Editing a nanobody against TehB

The target is the tellurite resistance protein TehB from Rhodobacterales, or possibly one domain of it.

Target sequence: MRPAVPSTLQKYSESPLFDQDTVPDALLRDHNTKAGVWGLIVVSEGALTYLRDAHPAQIVTADAPAVIYPEEPHSVHPKGKVRFKVEFYRLPKEGEAE

The binder is a nanobody, whose three variable loops are called CDR1, CDR2 and CDR3.

Starting design: QVQLQESGGGLVQAGGSLRLSCAASGNLSSNNYMGWYRQAPGKEREFVAGITSRGRSNYADSVKGRFTISRDNAKNTVYLQMNSLKPEDTAVYYCAVFLFSTRYGPWMTEYWGQGTQVTVSS

The site is mostly loop, running from Ser13 to Ala35 of the target through a short helix at Asp25 to Leu27, with Glu71, Arg83 and Phe88 nearby. Numbering is sequential along each chain and follows no antibody scheme. All structures and binding outcomes here are computed, not measured. Each mutant is made from the running best and compared with it.

Problem: What happens when R56K and N58R in CDR2 are combined with F98L in CDR3?

Solution: Predicted binding is far weaker, and the starting design stays. In that design, binder Arg56 forms a salt bridge with target Asp21, Asn58 hydrogen-bonds to the backbone of target Leu17, and Phe98 rests on target Pro16. The mutant cannot be placed reliably, and no single edit can be blamed.

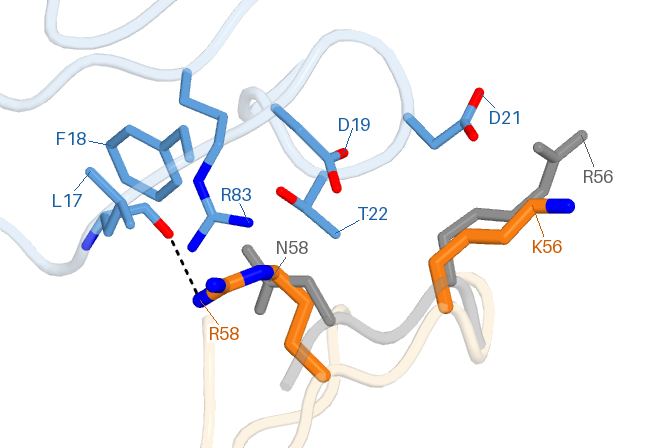
N58R and R56K near target Leu17, Asp19 and Asp21, with old side chains gray, new ones orange and target residues blue. Here and below, any dashes link polar atoms that lie close in one sampled model; some don't hold up in repeat predictions, and the text doesn't count them.

Problem: How do F98P, F100R and G105L, all in CDR3, fare together?

Solution: They are predicted to be very damaging, leaving no dependable binding geometry. The binder gives up Phe98, on target Pro16, and Phe100, on target Phe18 and Pro24, while Gly105 only grazes target Asn32. Losing both rings from a nonpolar patch is a plausible cause, though the edits are not separated.

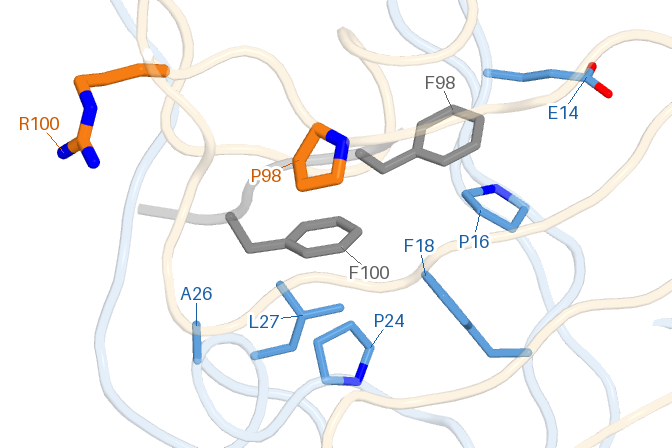
F100R and F98P laid onto the earlier pose, near target Pro16, Phe18 and Pro24.

Problem: What does Y33R do in CDR1?

Solution: It is predicted to destabilize the complex severely. Binder Tyr33 lies against target Pro16 and Phe18, whereas the arginine mutant finds no convincing fit. These nonpolar neighbours probably offer nothing to offset a charge.

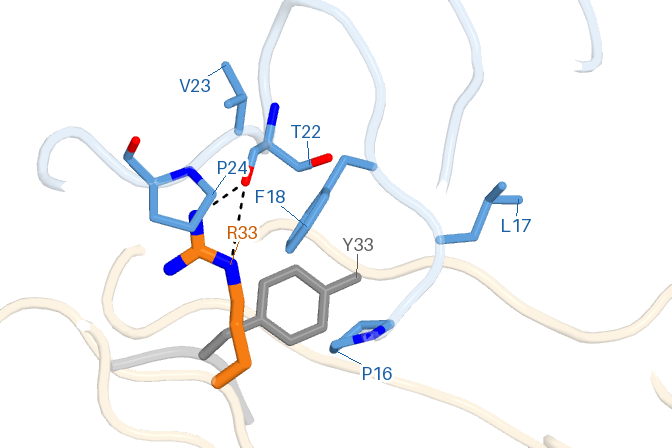
Y33R beside target Pro16 and Phe18.

Problem: What is the effect of F100L alone?

Solution: The edit is predicted to weaken binding greatly. Binder Phe100 covers target Phe18 and Pro24, and with leucine the placement becomes uncertain. Leucine is also hydrophobic, so the ring's size or flat face seems to matter.

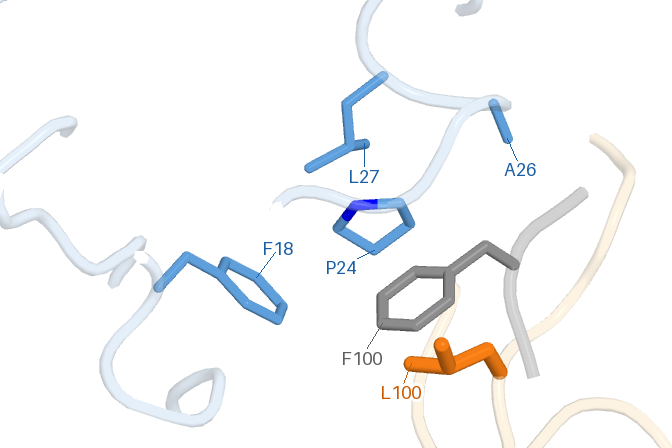
F100L beside target Phe18 and Pro24.

Problem: How does the complex respond to W107K in CDR3?

Solution: Predicted binding is much weaker. Binder Trp107 sits among target Leu27, His31, Thr33, Val86 and Phe88, and hydrogen-bonds to His31 and His74. No trustworthy pose emerges with lysine, perhaps because this largely nonpolar pocket accommodates a charge poorly.

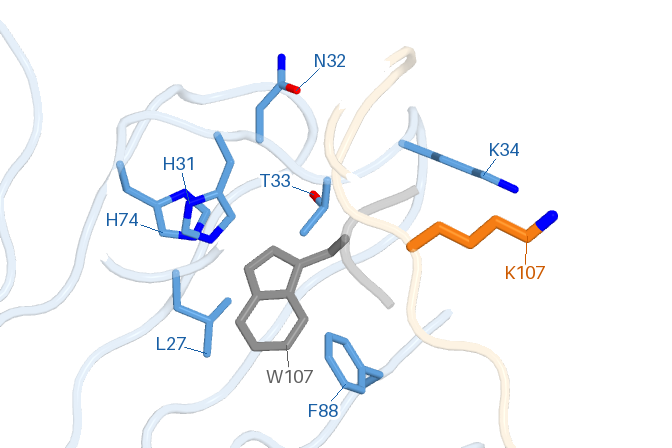
W107K among target Leu27, His31, His74 and Phe88.

Problem: What follows from N31M, N58G and F100T, one in each CDR?

Solution: The set is predicted to be highly damaging, and the binder's position is unresolved. Binder Asn31 only skims target Pro24 to Ala26, but the edits also remove Asn58, which bonds to target Leu17, and the Phe100 ring. Given F100L, losing that ring might be enough.

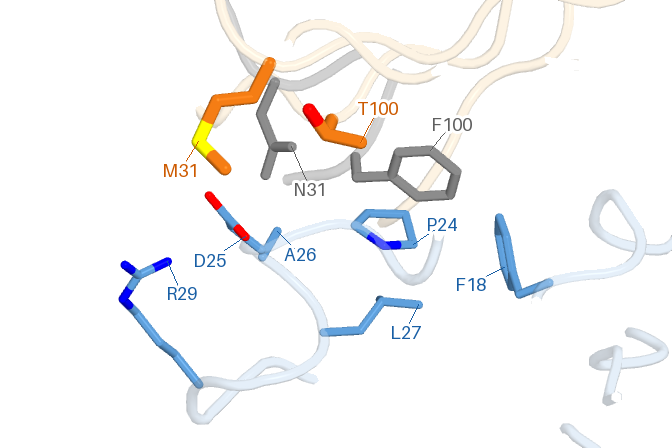
F100T and N31M laid onto the earlier pose, near target Phe18, Pro24 and Asp25.

Problem: What does P106N do in CDR3?

Solution: It is predicted to strengthen binding greatly and becomes the running best. Binder Pro106 leans on target Lys34, while the asparagine only brushes Asn32 and Lys34. However, the pose shifts: binder Arg56 gains a salt bridge to target Asp19, Phe100 reaches target Pro16, and the Gly105 backbone bonds to target Asn32. The binder's Arg54 loses its salt bridge to target Asp25, and its Asn58 and Trp107 lose hydrogen bonds to Leu17 and His31. Removing the rigid proline may let the loop settle differently.

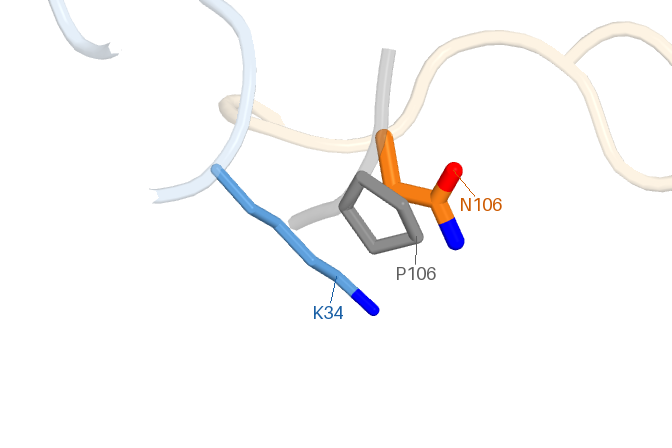
P106N beside target Lys34.

Problem: How does F98H fare in CDR3?

Solution: Predicted binding is far weaker. Binder His98 still meets target Pro16, but the pairing of binder Arg56 with target Asp19 disappears, as do the contacts of Phe100 with target Pro16 and Trp107 with target Phe18. New contacts appear at target Leu17 and Phe18. A more polar ring may suit the proline surface less well.

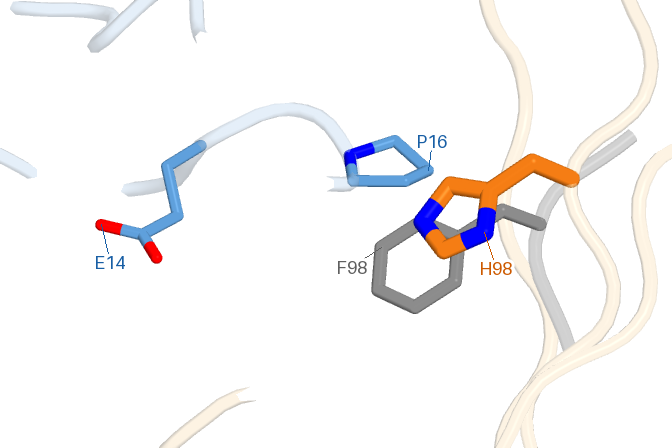
F98H near target Glu14 and Pro16.

Problem: What is the effect of T102Y in CDR3?

Solution: The edit is predicted to destabilize the complex substantially. Binder Thr102 hardly reaches target Ala26 and Arg29, while tyrosine presses against both and Asp25. Binder Asn58 regains its bond to target Leu17, but Lys64 approaches the likewise positive target Arg83. That repulsion may contribute, though the contacts do not clearly explain so large a loss.

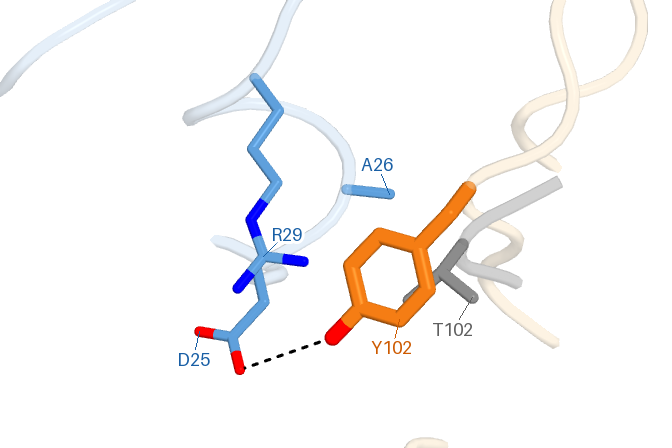
T102Y beside target Asp25, Ala26 and Arg29.

Problem: What happens with W107F?

Solution: It is predicted to be very damaging. Binder Phe107 keeps target Leu27, His31 and Phe88 but loses the tryptophan's reach to Phe18, Pro24 and Val86. The pose shifts, adding contacts at target Leu17 while parting binder Arg56 from target Asp19 and Phe100 from target Pro16. The rearrangement may matter more than the smaller size.

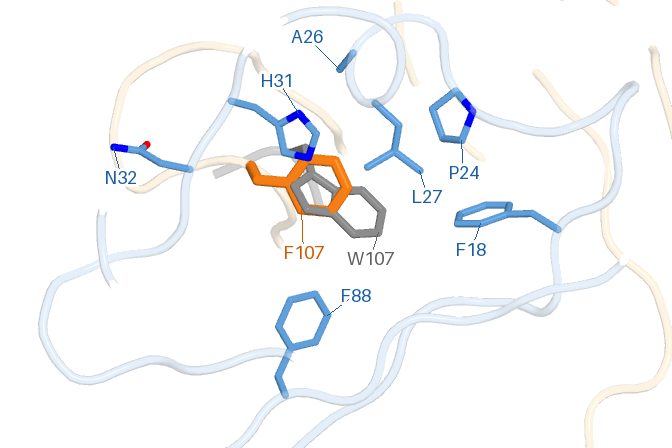
W107F among target Phe18, Leu27, His31 and Phe88.

Problem: What does R56S do in CDR2?

Solution: Predicted binding is much weaker. Binder Arg56 forms salt bridges with target Asp19 and Asp21 and touches Thr22, whereas serine merely touches Asp21. The binder moves, and its Tyr104 and Gly105 let go of target Asn32. This acidic loop probably favors a long, positive side chain.

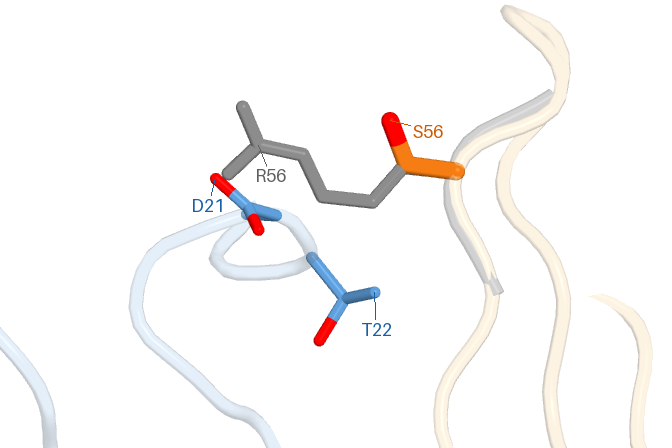
R56S near target Asp21 and Thr22, with the old binder laid onto the new pose.

Problem: How do N31D and Y33I in CDR1 fare alongside R56K?

Solution: Together they are predicted to be advantageous, and all are carried forward. Where binder Asn31 grazes target Pro24, Asp31 rests on it and hydrogen-bonds to the backbone of Asp25 and Ala26. This is a natural role for a carboxylate at the start of a helix. Binder Ile33 adds target Phe18 to the tyrosine's Pro16 contact, while Lys56 touches target Asp21 without the arginine's salt bridges. In the shifted pose, binder Phe47 meets target Pro16 and Leu17 and Arg54 again pairs with target Asp25, though the contacts with target Asn32 go. No edit can be credited alone.

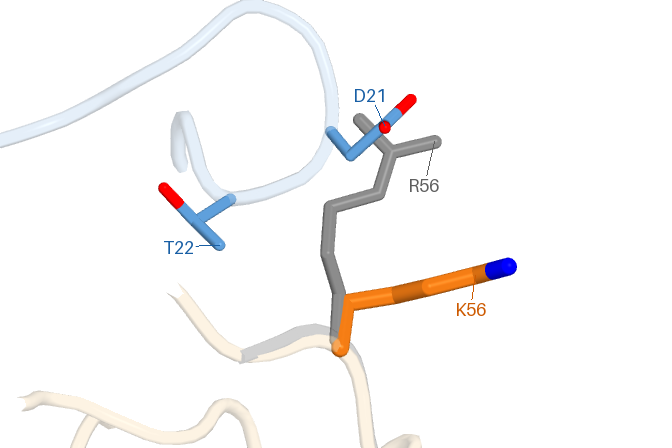
R56K near target Asp21 and Thr22, with the old binder laid onto the new pose.

Problem: What is the effect of F98Y?

Solution: It is predicted to weaken binding. The ring stays on target Pro16, but binder Phe47 loses that residue, Asp31 loses its bond to the target Asp25 backbone, and Thr102 leaves target His31. As with histidine, added polarity seems unwelcome here.

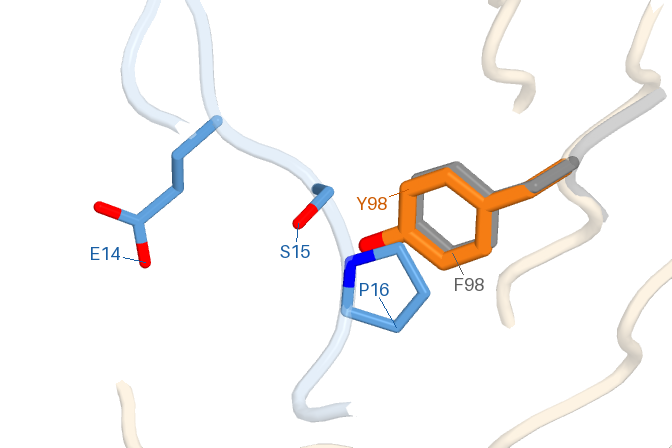
F98Y near target Ser15 and Pro16.

Problem: What follows from combining I33V, F100D and W107V?

Solution: The combination is predicted to destabilize the complex severely, with no reliable placement. Binder Ile33 and Phe100 both cover target Pro16 and Phe18, and Trp107 lies against target Leu27, His31, Val86 and Phe88. All shrink, and the aspartate brings charge to a nonpolar patch, but their separate effects are unknown from this mutant.

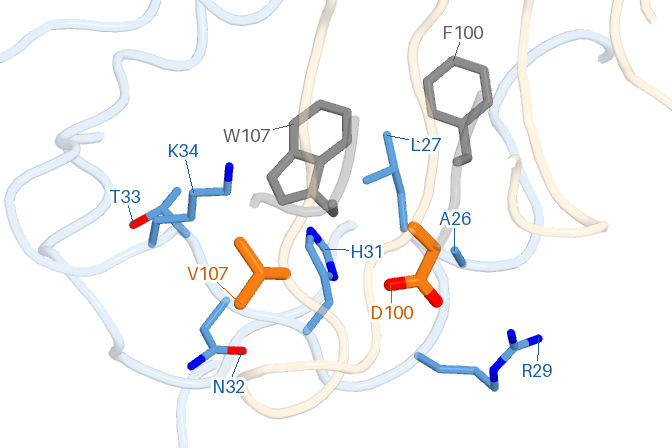
W107V and F100D near target Ala26, Leu27 and His31.

Problem: How does W107V fare alone?

Solution: Predicted binding is stronger, making this the running best. Binder Val107 keeps target His31 and Phe88 but gives up Leu27 and Val86. Binder Thr102 gains target Arg29 and Tyr104 regains target Asn32, although Asn106 leaves target Lys34 and Asp31 nears the likewise negative target Asp25. A compact side chain may let CDR3 reseat itself. W107F was made in a different design, so size alone sets no rule. The previous mutant's loss evidently involves I33V, F100D or both.

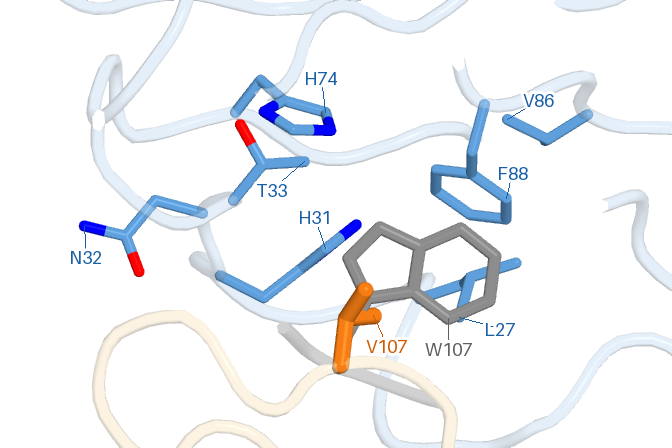
W107V among target Leu27, His31, Val86 and Phe88.

Problem: What does T52I do in CDR2?

Solution: It is predicted to be tolerated, with essentially no change, and is not kept. Either side chain touches target Thr22, and binder Ile33 gains a contact with target Pro24. The threonine hydroxyl appears dispensable.

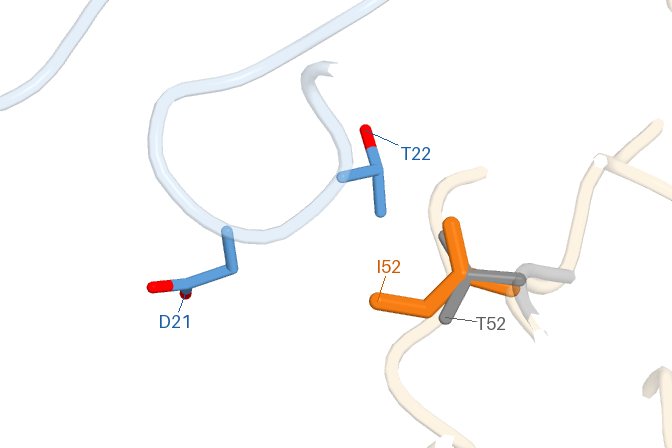
T52I near target Asp21 and Thr22.

The best design overall carries N31D, Y33I, R56K, P106N and W107V. Its interface is confidently modelled, and its predicted binding is far stronger than that of the starting design.

Final design: QVQLQESGGGLVQAGGSLRLSCAASGNLSSDNIMGWYRQAPGKEREFVAGITSRGKSNYADSVKGRFTISRDNAKNTVYLQMNSLKPEDTAVYYCAVFLFSTRYGNVMTEYWGQGTQVTVSS

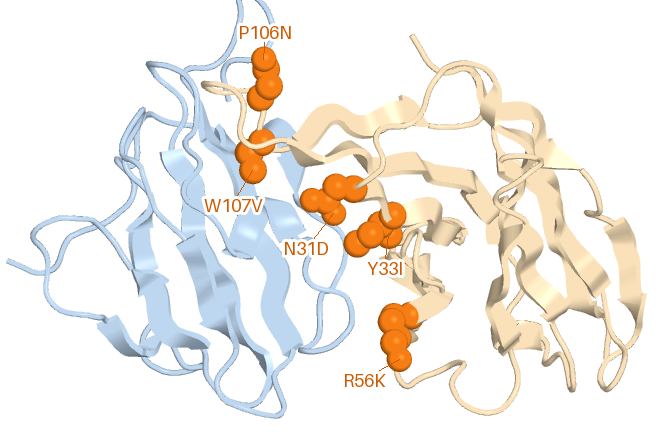
The final complex, with the target pale blue, the binder pale orange and side chains that differ from the start as orange spheres.

The predictions favor a nonpolar cover for target Pro16, Leu17, Phe18 and Pro24, supplied by binder Ile33, Phe47, Phe98 and Phe100. Phenylalanine is preferred at 98 and 100. For the target's acidic Asp21 and Asp25, they favor positive side chains at binder 56 and 54. Binder Asp31 bonds to the target's helix backbone, though its own contribution is untested.

In CDR3, the predictions favor asparagine over proline at 106 and, in the later design, a compact valine at 107 against target His31 and Phe88. They argue against arginine at 33, lysine at 107, polar rings at 98, leucine at 100, serine at 56 and tyrosine at 102. Phenylalanine at 107 also fares poorly where it is tried.